Substitutions in a minibinder against a DUF192 domain-containing protein

The target was a DUF192 domain-containing protein from Blattabacterium.

Target sequence: MKKIKILFLFFLFFLFSASEKSENEESLFFDVGDQLEIEFLKHGELYMKNKNFLIKKIDVELANTPIKIKNGLMYRSSLKENRGMLFLLTNKEDIYQINMKNMRIPLDIIYIDYFNTVFFINKYVYPMNRIEKINISNIKYILEINAGMSDKWGIKQGKTKIFFNK

Starting binder sequence: MFEALKKAYKALPASQLQKGKEILLQAIGQYNDQLEAARLDGEVMSDEHLDEIEAEFRAFVFEVLRYIDANQ

Modelled complex:
Amino acid sequence: MKKIKILFLFFLFFLFSASEKSENEESLFFDVGDQLEIEFLKHGELYMKNKNFLIKKIDVELANTPIKIKNGLMYRSSLKENRGMLFLLTNKEDIYQINMKNMRIPLDIIYIDYFNTVFFINKYVYPMNRIEKINISNIKYILEINAGMSDKWGIKQGKTKIFFNK
Amino acid sequence: MFEALKKAYKALPASQLQKGKEILLQAIGQYNDQLEAARLDGEVMSDEHLDEIEAEFRAFVFEVLRYIDANQ
Repeated sequence: MKKIKILFLFFLFFLFSASEKSENEESLFFDVGDQLEIEFLKHGELYMKNKNFLIKKIDVELANTPIKIKNGLMYRSSLKENRGMLFLLTNKEDIYQINMKNMRIPLDIIYIDYFNTVFFINKYVYPMNRIEKINISNIKYILEINAGMSDKWGIKQGKTKIFFNK
Repeated sequence: MFEALKKAYKALPASQLQKGKEILLQAIGQYNDQLEAARLDGEVMSDEHLDEIEAEFRAFVFEVLRYIDANQ
């Protein structure tokens, strides 16, 4: 008989401190569409594990406001191999603003559920490509990394857990 | 066991759905912490048993989150 989580039944209607959102952070945008390079801003780290075995640690910039979510990695000409952008979704409409229309680099797009598990990986998404729609009700984060890194680091759909640390 | 909780969420008035979601997300966080601790401690439960418990809770959570999204 399994018997974990007796507190499981009680959690729900207790208390409630509201979940805390990350505070807004600004990136410095001075010229849109120009030749200026947008600087990567490290806001935290992601730790990626397969069966409790650490497979990768990367630096991330956060997209945690509507403007940052809309812009994403748009117009950036490069992304260092061990870096990514983590999108903190606040509502389901946020995901529909994520697209490849003004992207200059190909990406792997990783959807992470509320159990910190990689739910779906859209691999090798090139600039101007249409992004496959998925049900986003379960999605806590979206992670964008260079195309091919999910394979290189051993990220596995349905198995890899990803933890954010500021 | 999750039947009563599903019923409670589906009985929430629309004005309370967002609050109910916040409570559920907080509980998921606590649950994830306890599962991680149990896997690291090597307690009486095997990884297979913990996976099964997680799958059951995940199914409940996904159903409720989908319901809330559909009724906002």

All structures and binding outcomes here are computed predictions, not measurements.

Design 1. F62R, in the binder's third helix, was read as a probable large loss in affinity relative to the starting design, the first incumbent. F62 had packed against target D113, F115 and N138, whereas the arginine variant had no reliable bound arrangement. A flexible, charged side chain apparently could not replace the ring, even with an acidic target residue nearby. F62 was retained.

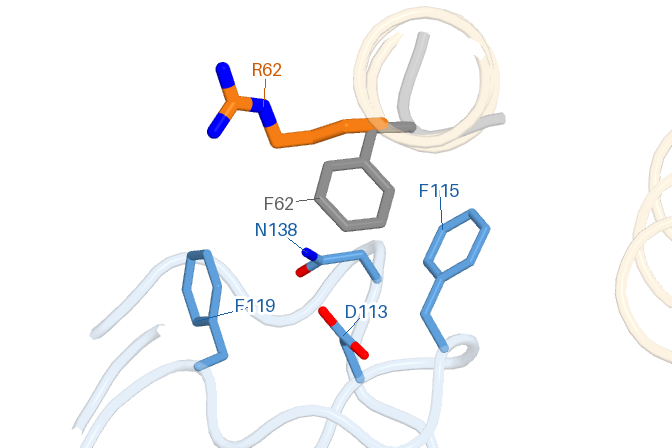
F62R beside target D113, F115, F119 and N138, with the old side chain in gray, the new one in orange and target residues in blue. Each close-up shows one of several predicted models, with close polar atoms joined by dashes; the text follows the consensus of the predictions, so the two can differ.

Design 2. For L5I in helix 1 with F57W in helix 3, the prediction was no real difference. The binder shifted, and its position 5 moved from target F13 to F11, while W57 lay against target F115 as F57 had. Both side chains remained hydrophobic, which may explain the tolerance. Neither substitution was kept.

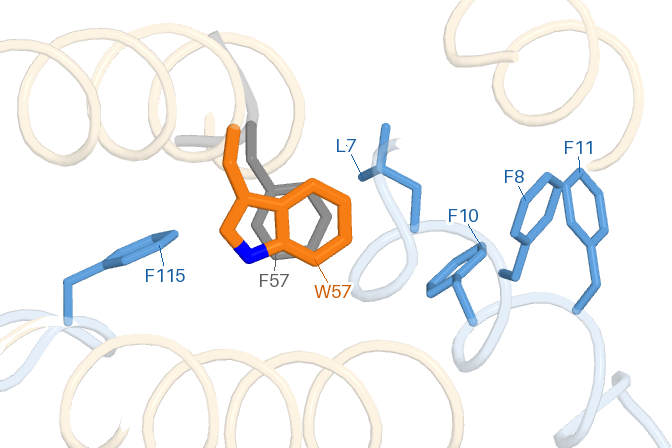
F57W with target L7, F8, F10, F11 and F115.

Design 3. The predicted effect of I28H in helix 2 with R58K in helix 3 was strongly unfavorable. I28 had rested on target Y114 and F115. R58 had formed a salt bridge with target D113, hydrogen-bonded to T117 and touched F115. The variant could not be placed with confidence. A polar histidine may suit the two aromatic rings poorly, but the substitutions were not separated. The incumbent stood.

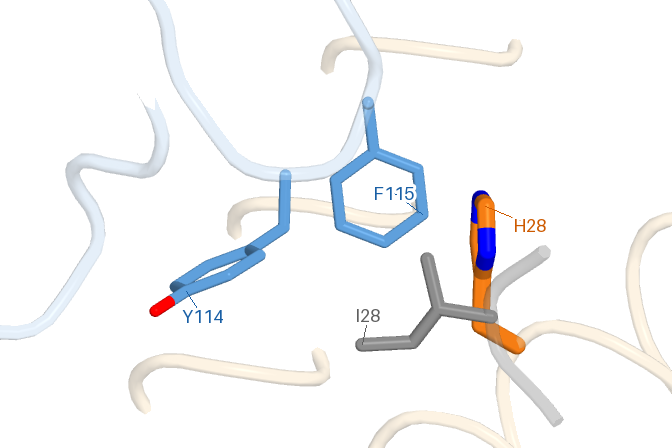
I28H beside target Y114 and F115.

Design 4. After R66E in helix 3, the predicted affinity was higher. R66 had only grazed target N135, S137 and N138; E66 hydrogen-bonded to target N138 as the binder repositioned. The shorter side chain, a good hydrogen-bond acceptor, plausibly matched this polar loop better. This design became the incumbent.

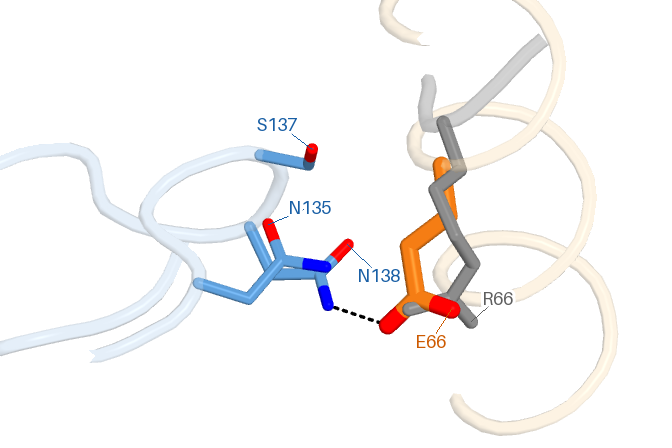
R66E near target N135, S137 and N138.

Design 5. For the F62Y and L65I variant, altered twice in helix 3, binding was expected to be weaker than the incumbent's. Y62 kept the packing on target D113, F115, F119 and N138 and added a hydrogen bond to D113. I65 kept leucine's contact with target Y114 and also reached S137 and N138. However, the binder moved, and its D69 stopped packing on target S137. The added contacts may have come at the cost of fit, and both substitutions were dropped.

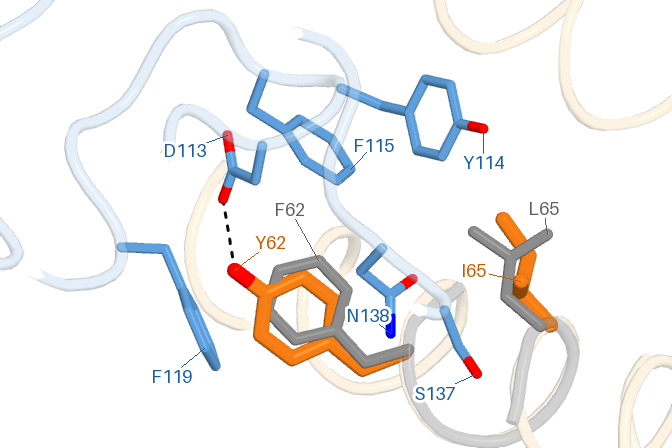
F62Y and L65I among target D113, Y114, F115, F119, S137 and N138.

Design 6. As a result of D69N, late in helix 3, much of the predicted affinity was lost. D69 had both packed against and hydrogen-bonded to target S137, and no dependable complex emerged with asparagine. Because the two side chains are similar in size, the carboxylate's charge or its strength as an acceptor probably mattered. D69 stayed.

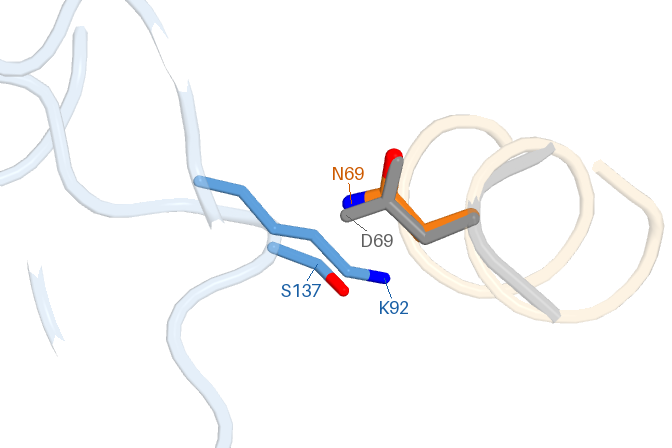
D69N with target K92 and S137.

Design 7. F57I with E66S, both in helix 3, probably made no real difference to predicted affinity. I57 still touched target F115 and added F8, while position 66 exchanged its hydrogen bond to target N138 for one to N135. In the shifted complex, binder F62 left target D113, F115 and F119 and gained N135, and binder L65 reached target S137. Gains and losses seemingly balanced, and the incumbent was unchanged.

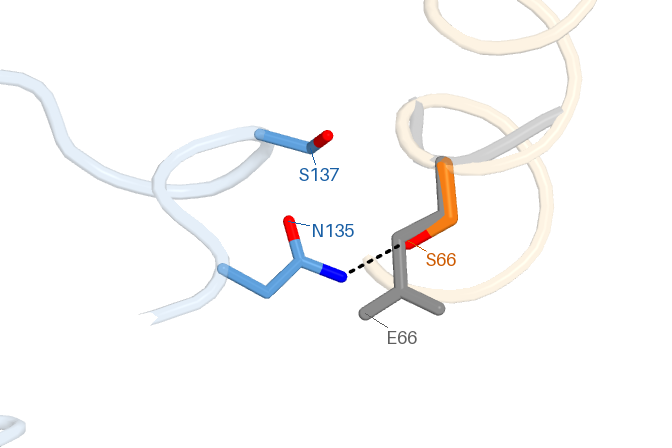
E66S beside target N135 and S137.

Design 8. For L65Q with E66L, the prediction was far worse binding. L65 had lain against target Y114 and E66 had hydrogen-bonded to target N138; the variant's placement was uncertain. The pair put a polar group at a hydrophobic contact and a hydrophobic group at a polar one, so either could have been responsible. Neither was carried forward.

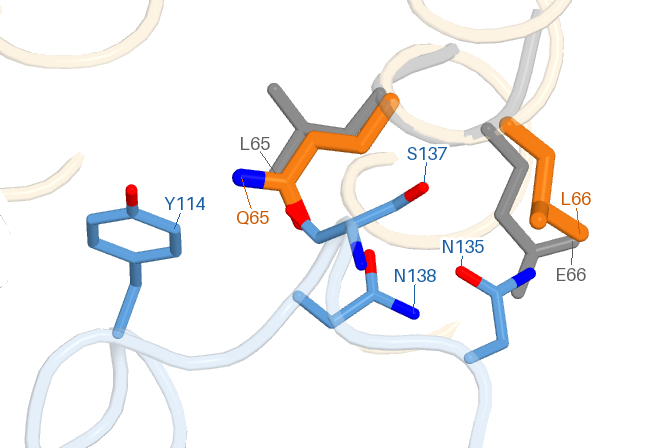
L65Q and E66L with target Y114, N135, S137 and N138.

Design 9. The computed effect of I28T with F62W was highly unfavorable. The smaller T28 kept target F115 but lost Y114. The bulkier W62 touched target N135 and N138, giving up D113, F115 and F119. As the binder moved, its Y31 left target F115 and its E66 lost the bond to target N138. New contacts from binder L65 to target S137 and binder D69 to target K92 apparently did not offset the loosened hold on the aromatic pair. The incumbent remained.

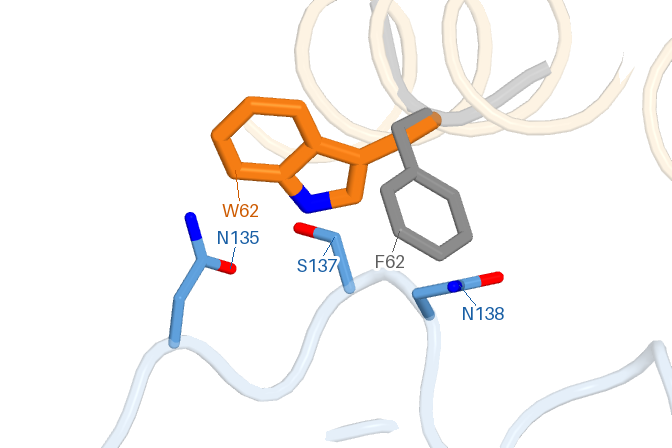
F62W near target N135, S137 and N138.

Design 10. After R58K and V61A in helix 3, the modeled affinity was higher. The binder shifted, with both positions still on target F115. K58 preserved the salt bridge to target D113 and lost arginine's contacts with T117, but no longer sat close to the like-charged target K161. Less repulsion or a closer fit around alanine could have helped, and both substitutions entered the incumbent. Lysine's acceptability here also pointed to I28H as the likelier problem in design 3.

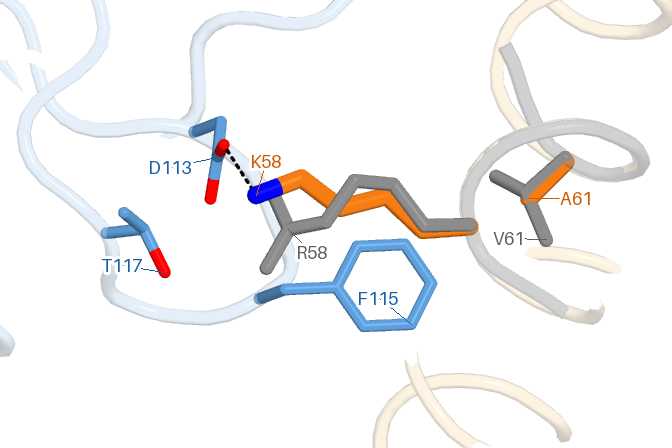
R58K and V61A with target D113, F115 and T117.

Design 11. For the variant with E36K in helix 2 and K58V, binding was expected to be far weaker than the incumbent's. E36 had only brushed target K49 and F163, whereas K58 had paired with target D113 and leaned on F115. No convincing complex was obtained. Valine cannot form the salt bridge, and K36 might have repelled target K49. Both substitutions were discarded.

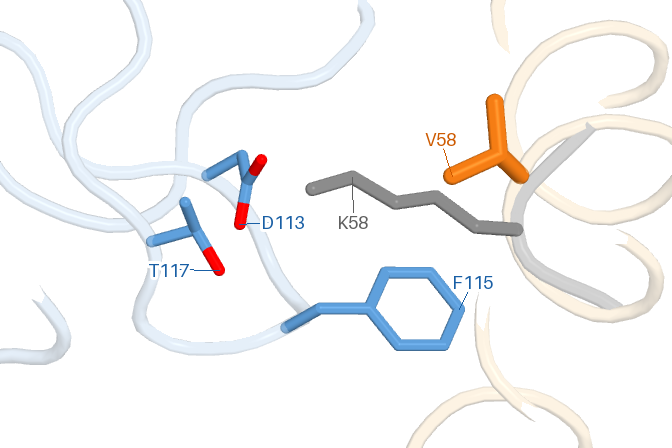
K58V beside target D113, F115 and T117.

Design 12. As a result of K58L alone, predicted affinity fell sharply. The variant had no well-defined position on the target. Leucine could in principle mimic lysine's nonpolar contact with target F115 but not its pairing with D113, suggesting that the positive charge was important. K58 was retained.

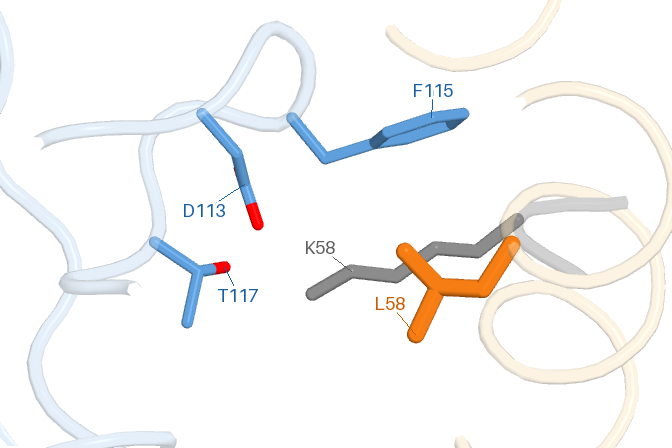
K58L beside target D113, F115 and T117.

Design 13. R39K, in helix 2, was read as a probable gain in modeled affinity. R39 had scarcely reached target N52, whereas K39 packed against that loop residue and hydrogen-bonded to it. With the accompanying shift, binder E54 gained contact with target F115, and binder D69 lost a salt bridge to target K92. Lysine's compact tip may have fitted this spot better. The design became the incumbent.

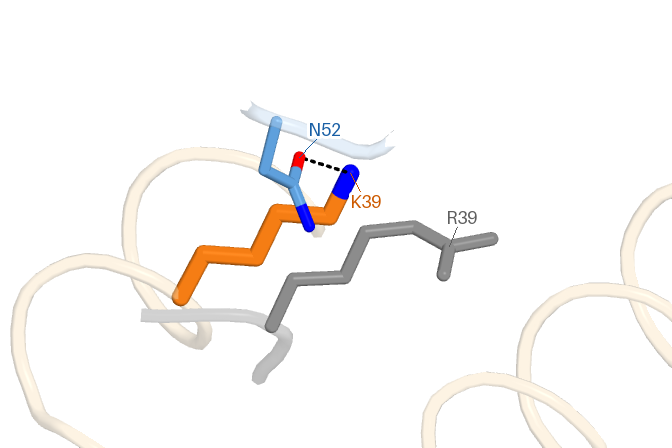
R39K next to target N52.

Design 14. For L65Y, the prediction was much worse binding. Leucine had packed on target Y114, and the tyrosine variant yielded no trustworthy binding geometry. The large, rigid ring may not have fitted between target Y114 and the loop carrying S137. The substitution was not kept.

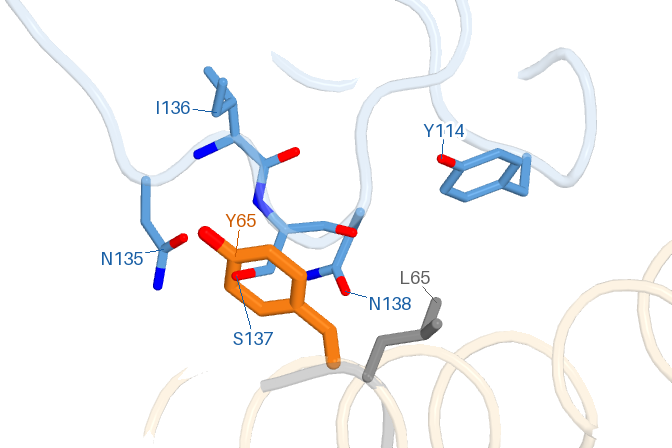
L65Y with target Y114, N135, I136, S137 and N138.

Design 15. The predicted effect of F57K was strongly unfavorable. F57 had lain against target F115, and with lysine the binder could not be reliably positioned. Tryptophan and isoleucine had been tolerated in paired substitutions, so the position seemed to need hydrophobicity more than a particular shape. F57 stayed.

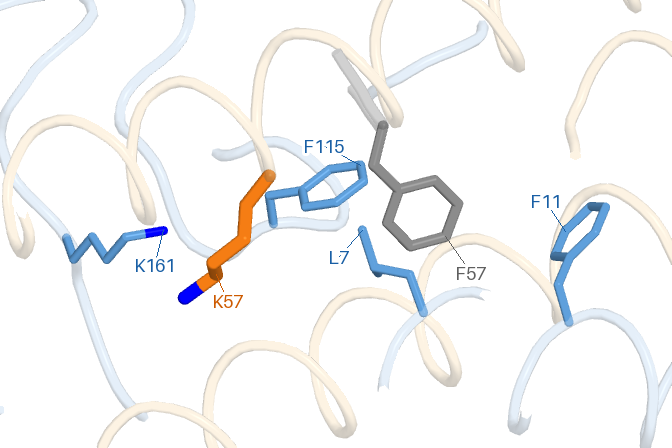
F57K with target L7, F11, F115 and K161.

Design 16. After L65H, the computed affinity was far lower. The bound arrangement became uncertain, leaving no clear counterpart to leucine's contact with target Y114. Histidine is flatter and more polar than leucine, and either property could have spoiled the packing. The incumbent stood.

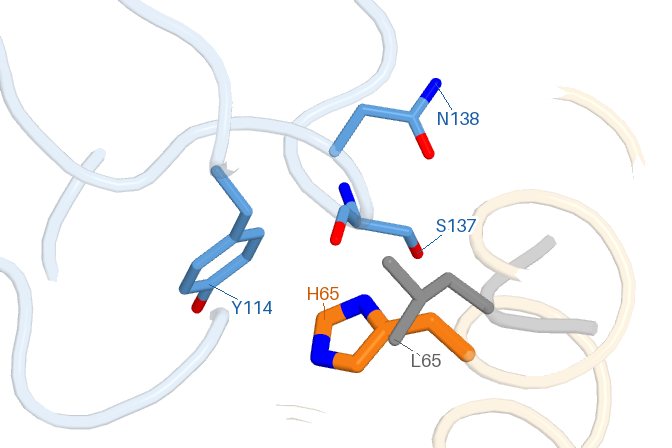
L65H near target Y114, S137 and N138.

Design 17. For the M1I and L65N variant, binding was expected to be much weaker than the incumbent's. M1, at the binder's N-terminus, had made only glancing contact with target L7, and the variant settled into no clear complex. Replacing the leucine on target Y114 with a polar amide was the likelier cause, given the other results at position 65, although it was not isolated. Neither substitution was kept.

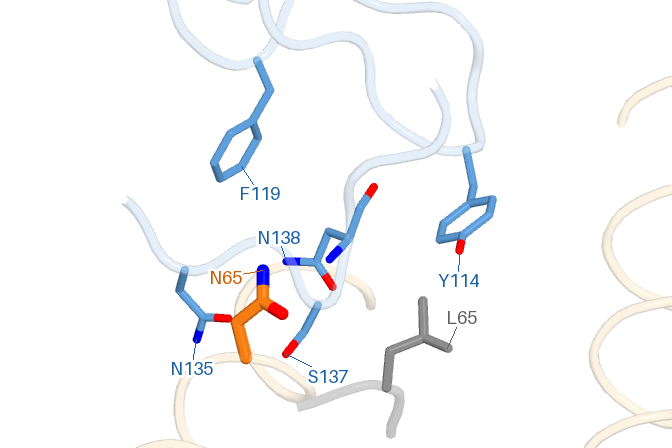
L65N with target Y114, F119, N135, S137 and N138.

Design 18. As a result of G29E and Y31F in helix 2, predicted affinity was gained. Position 29 had no consistent target contact before or after, and F31 packed on target F115 as tyrosine had. The binder shifted, losing the hydrogen bond from its K39 to target N52 and the contact of its E54 with target F115. The contacts therefore did not explain the gain, though replacing glycine may have steadied the helix, or removing the hydroxyl may have eased burial of the ring. Both substitutions were carried forward.

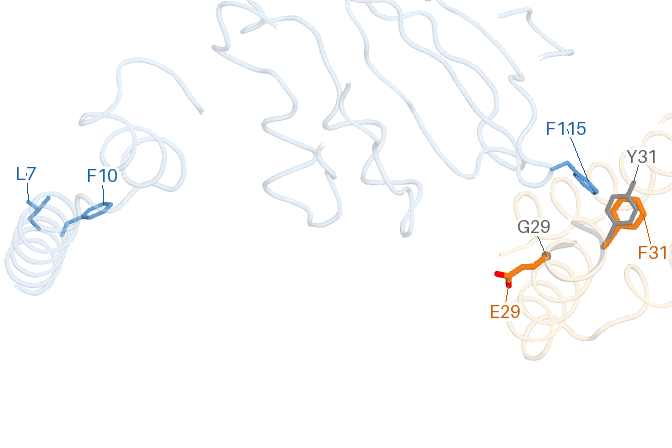
Y31F and G29E with target L7, F10 and F115.

Design 19. K58V, this time alone, was read as a probable large loss in modeled affinity. V58 still touched target F115, as did binder N32 after a shift, but the salt bridge to target D113 was gone. As with K58L, hydrophobic contact apparently could not replace the charge pair. The incumbent was retained.

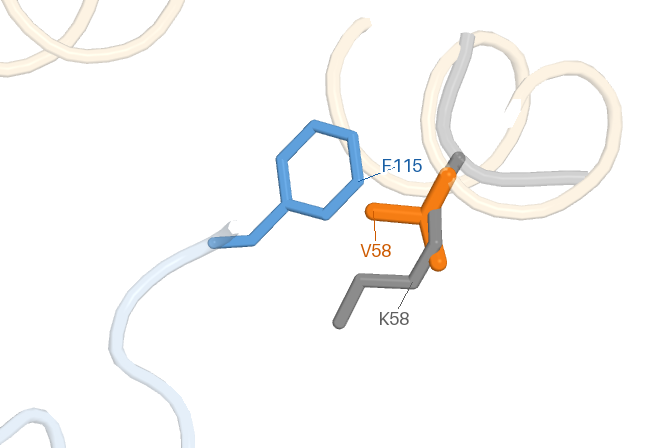
K58V against target F115.

The best design overall was design 18, which carried G29E, Y31F, R39K, R58K, V61A and R66E. It was predicted to bind far better than the starting design, and its interface was modeled with confidence.

Final binder sequence: MFEALKKAYKALPASQLQKGKEILLQAIEQFNDQLEAAKLDGEVMSDEHLDEIEAEFKAFAFEVLEYIDANQ

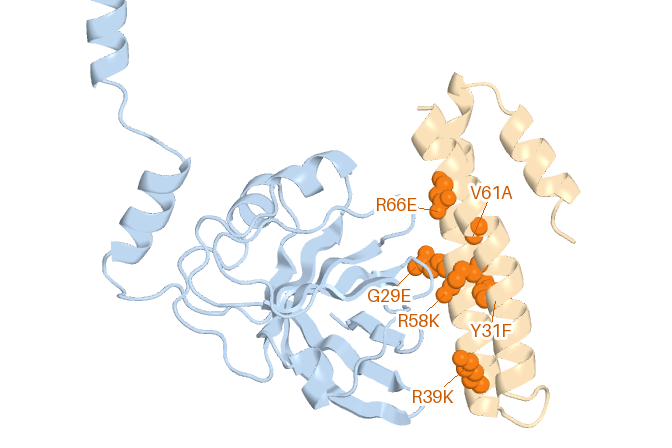
The whole final complex, with the target in pale blue, the binder in pale orange and side chains that differ from the start as orange spheres.

Taken together, the predictions favored a hydrophobic surface on binder helices 2 and 3 around the target's loop residues Y114 and F115. Binder L25, I28 and L65 covered target Y114, whose backbone hydrogen-bonded to binder N32. Binder I28, F31, F57, A61 and F62 surrounded target F115. Phenylalanine at 62 and leucine at 65 were preferred, since every design replacing either fared worse, as did both paired designs replacing I28. Position 57 accepted other hydrophobic side chains, and alanine sufficed at 61.

Around this core, the predictions favored matched polar partners: a positive residue at binder position 58 for target D113, glutamate at 66 for target N138, and aspartate at 69 for target S137. Binder E54 paired with target K161, binder E36 rested on target F163, and lysine was preferred to arginine at 39, beside target N52. The changes to avoid, on these predictions, were removing the charge at 58 or 69, introducing a positive charge at 57 or 62, and placing a polar or aromatic side chain at 65.